Fitting an antibody to a virion structural protein

A lysine on a target loop, held between a tryptophan of the antibody's heavy chain and an aspartate of its light chain, is the landmark of this site. The target is a viral protein, a structural component of the virion, and the binder is an antibody Fv. All structures and binding effects here are computed, and none has been tested by experiment.

Target sequence: MATRPNIKLLKGVDNNVYALLNAQTGYPAVTVGAALRIQNKGGPDVYIQEGLASIEVNGGTTLTTNKQACTKSDAVGVIATCINNTIINVEVI

Starting design: VH: QVQLVQSGAEVKKPGASVKVSCKASGYSFRGHSIHWVRQAPGQGLEWMGWIKPSMGLTNFAQIFQGRVTLTRDTSISTAYMDLNRLKSDDTAVYYCARWPGSPPRKLEPIESVWGAGTTVTVSS VL: DIQMTQSPSSLSASVGDRVTITCQASQDVEKLLNWYQQQPGKAPKLLIYDASNLETGVPSRFSGSGSGTDFTFTISSLQPEDIGTYYCQQYDESDTFGGGTKLEIK

Modelled complex:
Amino acid sequence: MATRPNIKLLKGVDNNVYALLNAQTGYPAVTVGAALRIQNKGGPDVYIQEGLASIEVNGGTTLTTNKQACTKSDAVGVIATCINNTIINVEVI
Amino acid sequence: QVQLVQSGAEVKKPGASVKVSCKASGYSFRGHSIHWVRQAPGQGLEWMGWIKPSMGLTNFAQIFQGRVTLTRDTSISTAYMDLNRLKSDDTAVYYCARWPGSPPRKLEPIESVWGAGTTVTVSS
Amino acid sequence: DIQMTQSPSSLSASVGDRVTITCQASQDVEKLLNWYQQQPGKAPKLLIYDASNLETGVPSRFSGSGSGTDFTFTISSLQPEDIGTYYCQQYDESDTFGGGTKLEIK
Repeated sequence: MATRPNIKLLKGVDNNVYALLNAQTGYPAVTVGAALRIQNKGGPDVYIQEGLASIEVNGGTTLTTNKQACTKSDAVGVIATCINNTIINVEVI
Repeated sequence: QVQLVQSGAEVKKPGASVKVSCKASGYSFRGHSIHWVRQAPGQGLEWMGWIKPSMGLTNFAQIFQGRVTLTRDTSISTAYMDLNRLKSDDTAVYYCARWPGSPPRKLEPIESVWGAGTTVTVSS
Repeated sequence: DIQMTQSPSSLSASVGDRVTITCQASQDVEKLLNWYQQQPGKAPKLLIYDASNLETGVPSRFSGSGSGTDFTFTISSLQPEDIGTYYCQQYDESDTFGGGTKLEIK
């Protein structure tokens, strides 16, 4: 199975992971709600949370470098936030 | 209507500190970063740092590290920039600005909004 | 630590002229580059975001192109109200403004 390209996360914004996946041209559309494996491929910490709301203080899951987490199979969205621009790898599972 | 309203002009002596406020309205304050940019008389724009209000995450330009503090009070939708150990070359207009929304931008229209600026004069 | 070299530093042109301003980044910033206009006594205004996209309400005579390290901003037909200073800004690592281009109208 060929891996999907890494996604660039922009610092200081709510990065919509499904939308970013679906912005990759030449790859199959990802249905919102598909379960995802998300891995931090860069140095900055990545904060992730299911839903469309901004992550609040003490909210979300923190992914340090190379750590990964999986989302549930019915999330209405996935938000990622970071302190500096970084990259993640995402696979549909 | 999206607006950023800044506090009034300040006159300070060298060695003092200044706190500039930036009150946001017309949008969800928690979800968008506030950037701080200054401009000395006759000079270009100089980025100072940003804060994302929801988590309080901050990032600073290296030359301001240790002198600038960025904070916010989400209950009144206000961001603050504190600059300490002021020098005469800190005399400038200080702007707050809202950073664009979530990527990809075509799903959420991105709107850049700037405050009118706060003049800070540092003189002896 | 990305340096932005903006040129020219100033320029004078006539109404109707095509105006071109360039920015060069010291490293690849992809398309993470914005263009601002600042008129005298006013706060800067975003014109172009992400290298080539027009901000809402900005006239179509303004355009941007480029990717990586080399970026171009163009006014296709200069108007009297376009006076001011133009800045590029990268936001890949930290945020860095170019030195600015002061545009005067003959």

Numbering is sequential along each chain, with no antibody scheme. Residues marked heavy or light belong to the binder. Each candidate is made from and compared with the working design, the best so far.

Problem: Heavy Ser54 hydrogen-bonds to the backbone of target Ile55 and Val57, heavy Leu57 rests on target Tyr47, and heavy Thr58 grazes target Ile83. What do Ser54Asp, Leu57Ile and Thr58Ile do together?

Solution: Predicted affinity falls sharply, and the starting design stays. The complex cannot be modelled reliably, so the new contacts are unknown. Aspartate near target Glu56 might be repelled, but no single replacement can be blamed.

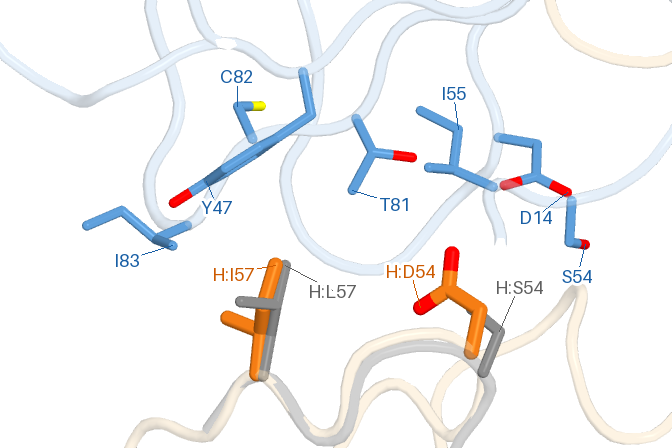
Heavy Ser54Asp and Leu57Ile near target Tyr47, Ile55 and Ile83, with old side chains gray, new ones orange and target residues blue. Throughout, dashed lines are the polar contacts of just the one model drawn; some don't hold up in repeat predictions, and the text doesn't count them.

Problem: Heavy Gly101, in CDR-H3, has no consistent contact with the target. How does Gly101Val fare?

Solution: The candidate is expected to be a stronger binder and becomes the working design. Valine packs against target Val13, and this nonpolar contact probably outweighs a lost hydrogen bond from heavy Asn59 to target Ile83.

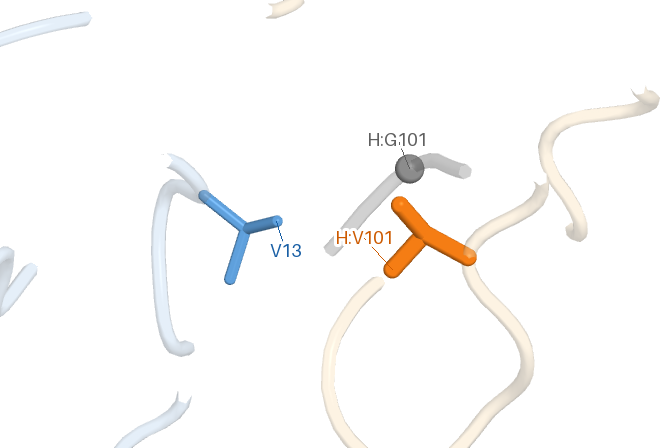
Heavy Gly101Val beside target Val13.

Problem: Heavy Gly31 skims target Asp14 and Ser54, heavy Pro104 lies against target Ala19 and Ala23, and light Asp92 pairs with target Lys8 and hydrogen-bonds to target Asn85. What follows from combining Gly31Phe, Pro104Phe and Asp92Gly?

Solution: The set is predicted to be very damaging and is dropped. Heavy Phe31 meets target Ser54 and heavy Phe104 meets target Leu20, while light Gly92 keeps only a backbone bond to Asn85. The missing salt bridge or the loss of proline's rigidity could each contribute.

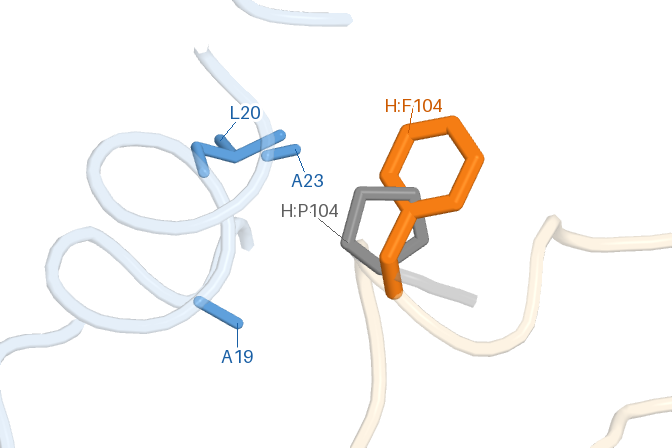
Heavy Pro104Phe with target Ala19, Leu20 and Ala23.

Problem: Heavy Val101 touches target Val13. What happens with Val101Ala?

Solution: Predicted affinity is lower, so valine stays. Alanine, like glycine, seems too short to reach Val13 steadily. Nearby, heavy Arg105 and Lys106 lose polar contacts with target Asn16 and Asp14, respectively.

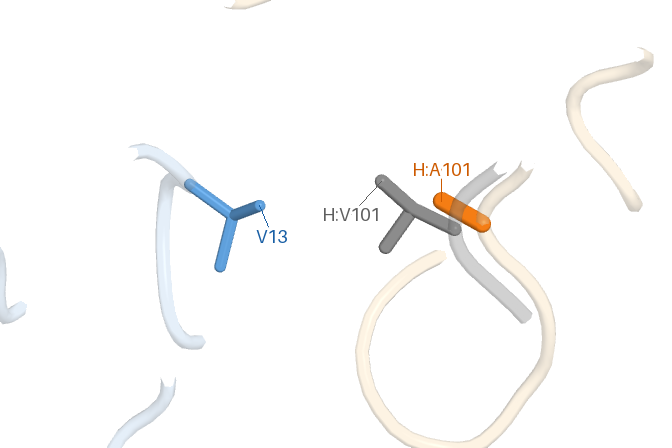
Heavy Val101Ala beside target Val13.

Problem: Heavy Arg105 lies across target Leu10 and Leu20 and hydrogen-bonds to target Lys8, Asn15 and Asn16. What is the effect of Arg105Tyr?

Solution: Predicted affinity rises, and tyrosine is carried forward. It keeps both leucine contacts and the bond to the Lys8 backbone, though the asparagine bonds go, as does the salt bridge from heavy Lys106 to target Asp14. A neutral ring plausibly suits the leucines better and removes a positive charge beside Lys8.

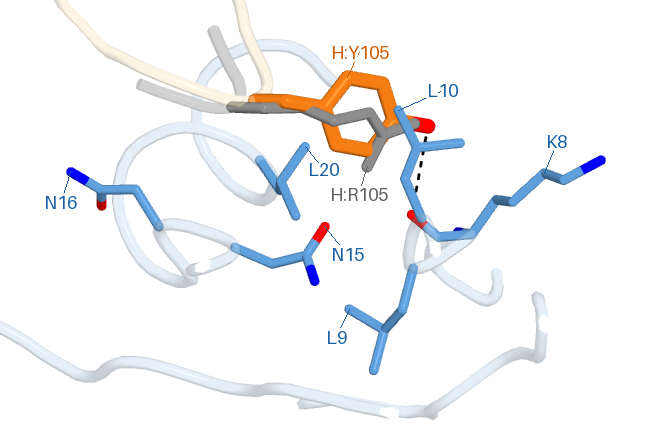
Heavy Arg105Tyr among target Lys8, Leu10, Asn15, Asn16 and Leu20.

Problem: Light Tyr91, in CDR-L3, hydrogen-bonds through its backbone to target Lys11, the landmark lysine. What does Tyr91Asp do?

Solution: Predicted affinity barely moves, and tyrosine remains. Aspartate keeps the backbone bond and adds a salt bridge to Lys11, but light Asp92 loses its bridge to target Lys8. The two changes may cancel.

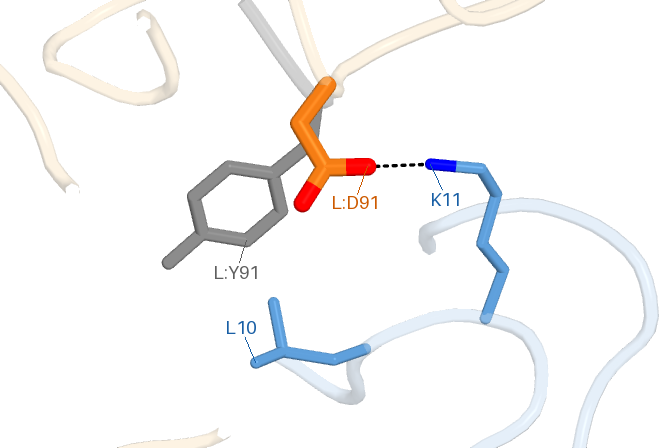
Light Tyr91Asp near target Leu10 and Lys11.

Problem: Heavy Ser54, in CDR-H2, bonds to the backbone of target Ile55. How does Ser54Arg compare?

Solution: This candidate is expected to be a much weaker binder and is set aside. Arginine forms a salt bridge with target Glu56 and bonds to the backbone of target Ser54 instead of Ile55. Despite the added contacts, a long side chain may fit poorly where serine tucks against the loop.

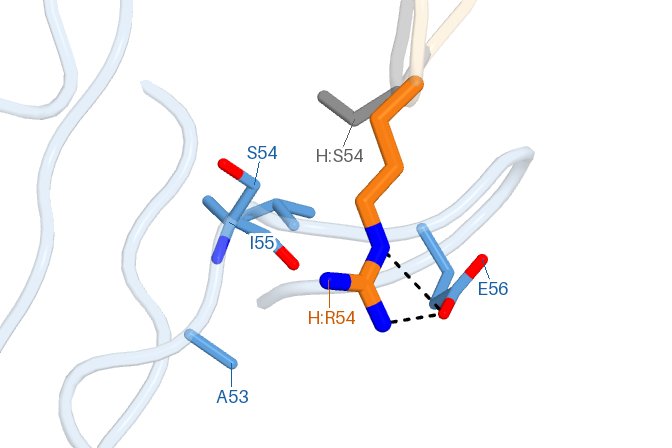
Heavy Ser54Arg against target Ser54, Ile55 and Glu56.

Problem: Heavy Thr58 only brushes target Ile83. What comes of Thr58Val?

Solution: The replacement is predicted to be tolerated, without a gain, so threonine stays. The similarly shaped valine is just as peripheral.

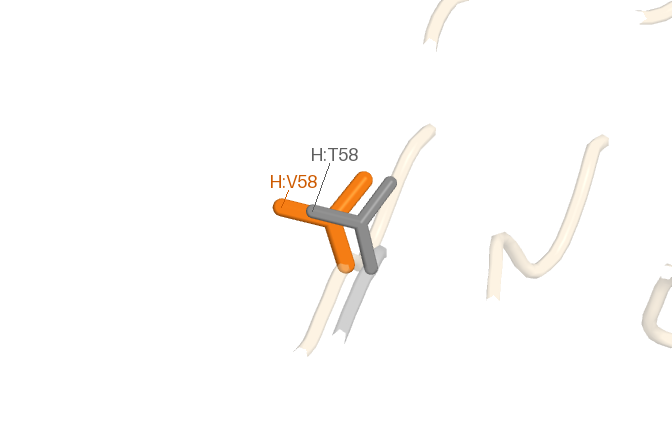
Heavy Thr58Val, with no target residue close enough to draw.

Problem: Heavy Arg30 forms a salt bridge with target Glu56, heavy Ser33 bonds to the backbone of target Gly12, and light Asp92 engages target Lys8 and Asn85. How do Arg30Lys, Ser33Ala and Asp92Glu fare together?

Solution: The combination is predicted to be advantageous, and all three enter the working design. Heavy Lys30 keeps the bridge and also packs against Glu56, heavy Ala33 nestles against Gly12 with a bond between backbones, and light Glu92 keeps aspartate's partners. Heavy Lys52 regains contact with target Val13. A closer fit with charges preserved may explain the gain, though the credit cannot be divided.

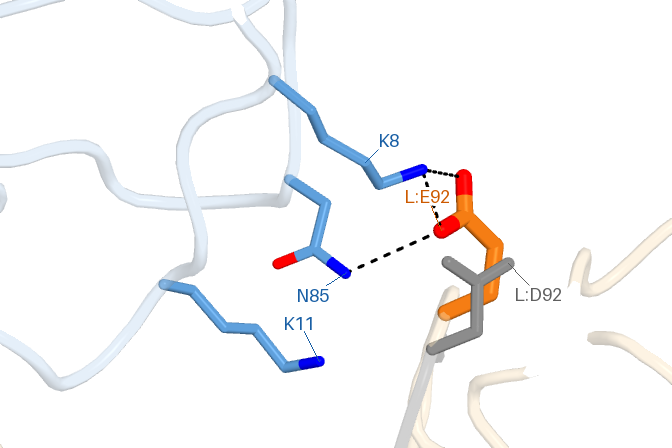
Light Asp92Glu with target Lys8, Lys11 and Asn85.

Problem: Heavy Leu57 contacts target Tyr47, light Leu32 skims target Lys8, Leu10 and Asn85, and light Glu92 holds Lys8 and Asn85. What results from Leu57Lys, Leu32Ile and Glu92Gly?

Solution: Predicted affinity is far lower, and none is kept. Heavy Lys57 still lies on Tyr47 and light Ile32 remains marginal, but light Gly92 trades both partners for a backbone bond to target Lys11. Losing that acid, or placing a charge against Tyr47, could be costly.

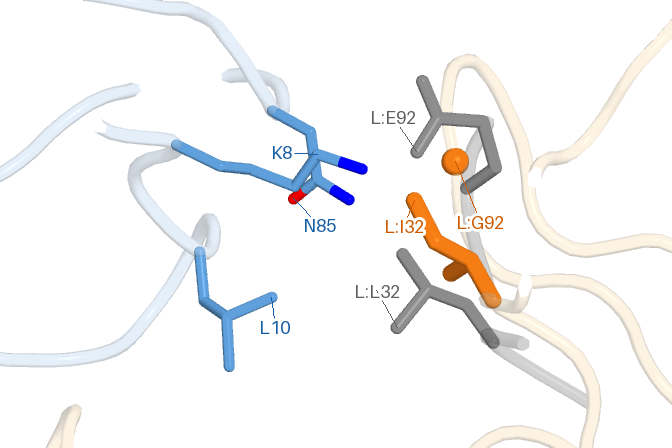
Light Glu92Gly and Leu32Ile near target Lys8, Leu10 and Asn85.

Problem: Heavy Lys30 pairs with target Glu56, heavy Ser54 bonds to target Ile55, and light Asp95 forms a salt bridge with target Lys11. What do Lys30Arg, Ser54Asn and Asp95Tyr bring?

Solution: Predicted affinity falls steeply, so the working design stands. Heavy Arg30 and Asn54 retain the bridge and the hydrogen bond, but light Tyr95 merely packs on Lys11, and heavy Ala33 loses target Gly12. The lost charge pair and extra bulk at heavy 54 are both plausible causes.

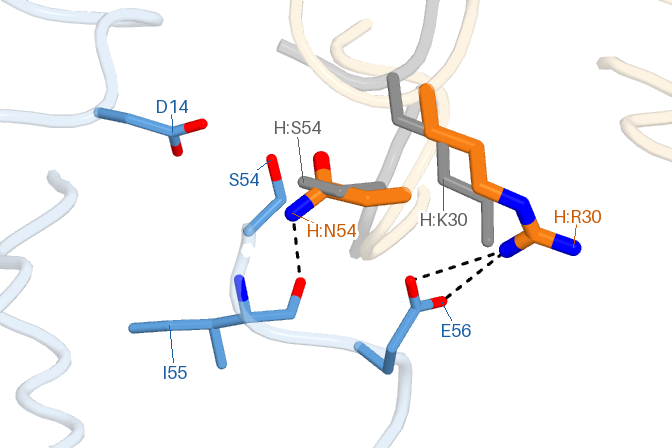
Heavy Ser54Asn and Lys30Arg near target Ser54, Ile55 and Glu56.

Problem: Light Leu32 lightly touches target Lys8, Leu10 and Asn85. What does Leu32Ile do alone?

Solution: Predicted affinity is about the same, and leucine stays. Isoleucine grazes the same residues. This suggests that the earlier loss came mainly from its companions, heavy Leu57Lys and light Glu92Gly.

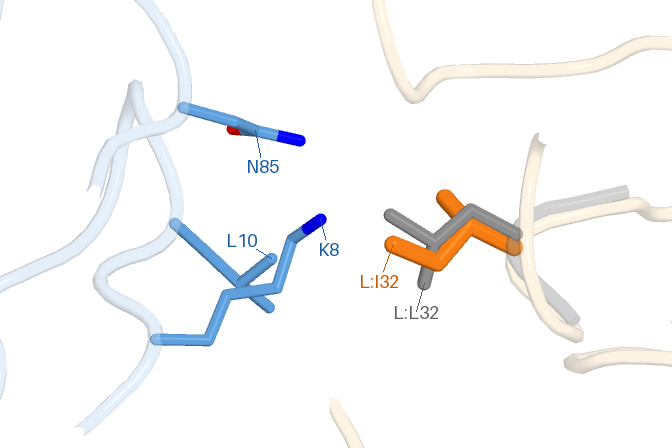
Light Leu32Ile near target Lys8, Leu10 and Asn85.

Problem: Light Tyr91 now packs against target Leu10, and its backbone bonds to target Lys11 and Asn85. What about Tyr91Phe?

Solution: The change is predicted to be neutral and is not adopted. Both backbone bonds survive, while light Leu32 takes over the Leu10 contact. The hydroxyl appears dispensable.

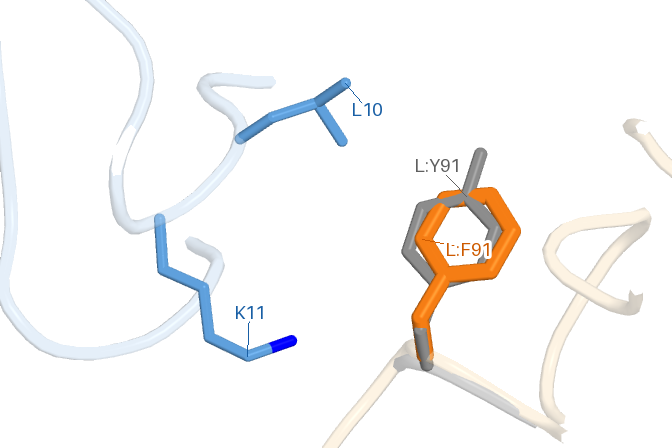
Light Tyr91Phe near target Leu10 and Lys11.

Problem: Heavy Thr58 sits on the fringe of target Ile83. How does Thr58Glu fare?

Solution: Binding is expected to be much as before, and threonine is retained. Glutamate also scarcely reaches the target, so its charge probably matters little.

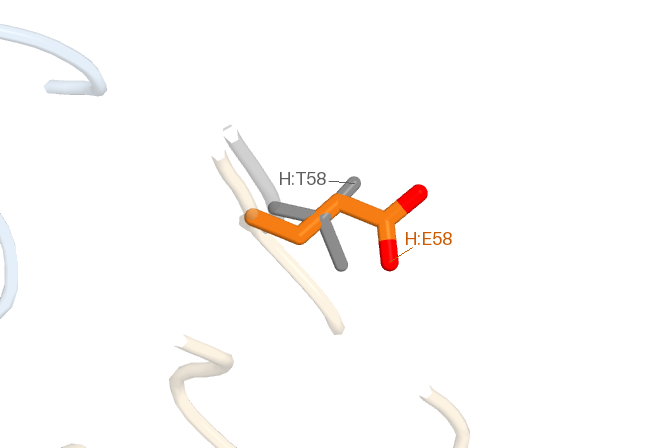
Heavy Thr58Glu, with no target residue in drawing range.

Problem: Light Tyr91 meets target Leu10 with its side chain and target Lys11 and Asn85 with its backbone. What does Tyr91Trp change?

Solution: The larger ring is predicted to be tolerated but no better, so it is not kept. All these contacts persist. Backbone bonding, shared by every residue tried here, may explain why the side chain matters so little.

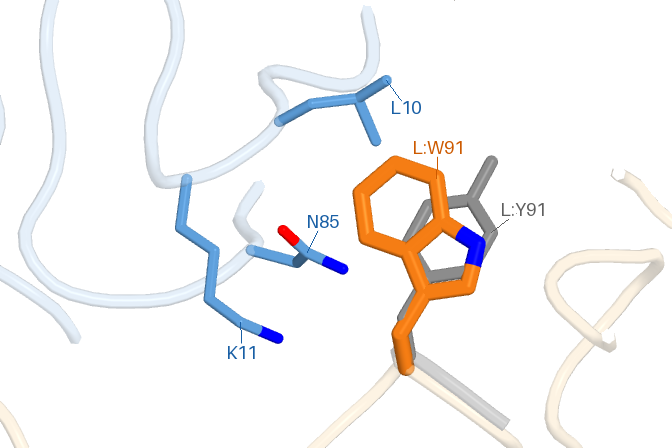
Light Tyr91Trp with target Leu10, Lys11 and Asn85.

Problem: Light Glu30, in CDR-L1, packs against target Lys8 and forms a salt bridge with it. What follows from Glu30Asp?

Solution: Predicted affinity holds roughly level, and glutamate stays. The shorter acid loses the packing but keeps the bridge, suggesting that charge counts more than length.

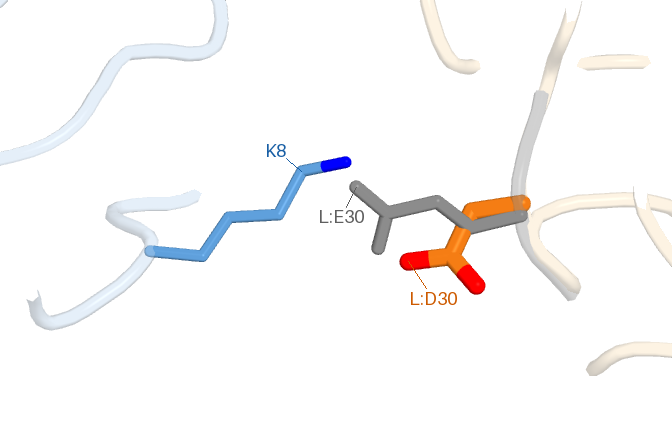
Light Glu30Asp beside target Lys8.

Problem: Heavy Asn59 lies against target Ile83 and hydrogen-bonds to target Asn84. What does Asn59Thr do?

Solution: The candidate is expected to bind about equally well and is not taken up. Threonine keeps the Ile83 contact without the Asn84 bond, which therefore seems to add little.

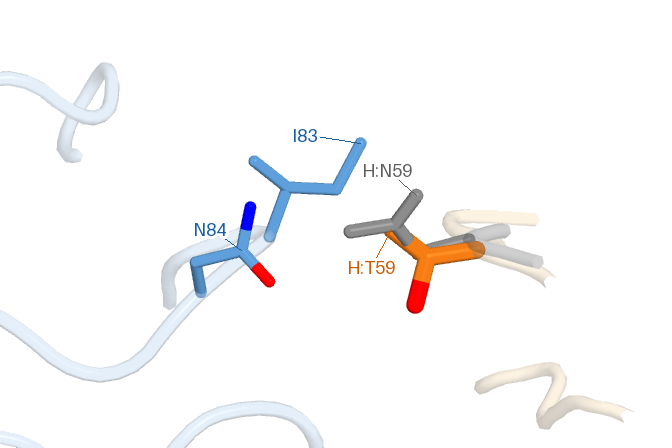
Heavy Asn59Thr near target Ile83 and Asn84.

The best design overall carries heavy Arg30Lys, Ser33Ala, Gly101Val and Arg105Tyr with light Asp92Glu. Its modelled interface is confident, and it is expected to be a much stronger binder than the starting design.

Final design: VH: QVQLVQSGAEVKKPGASVKVSCKASGYSFKGHAIHWVRQAPGQGLEWMGWIKPSMGLTNFAQIFQGRVTLTRDTSISTAYMDLNRLKSDDTAVYYCARWPVSPPYKLEPIESVWGAGTTVTVSS VL: DIQMTQSPSSLSASVGDRVTITCQASQDVEKLLNWYQQQPGKAPKLLIYDASNLETGVPSRFSGSGSGTDFTFTISSLQPEDIGTYYCQQYEESDTFGGGTKLEIK

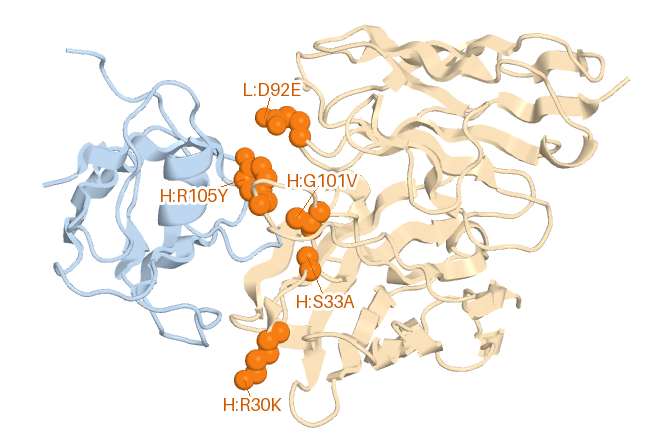
The final complex, with the target pale blue, the binder pale orange and side chains that differ from the start as orange spheres.

The predictions favor nonpolar cover for the target's hydrophobic residues: valine at heavy 101 for target Val13, and tyrosine at heavy 105 for target Leu10 and Leu20. Heavy Trp50, Lys52 and Met55 also carry the interface, but were never varied.

The favored design matches charges too, with acids at light 30 and 92 for target Lys8, an acid at light 95 for target Lys11, and lysine at heavy 30 for target Glu56. Small residues face the target's loops, alanine at heavy 33 and serine at heavy 54. Light 32 and 91 and heavy 58 and 59 accept the alternatives tried without predicted gain.

The predictions argue most directly against arginine at heavy 54 and against shrinking heavy 101. Other larger residues at heavy 54, and removal of the acids at light 92 or 95, also look risky, though that evidence comes only from combined replacements.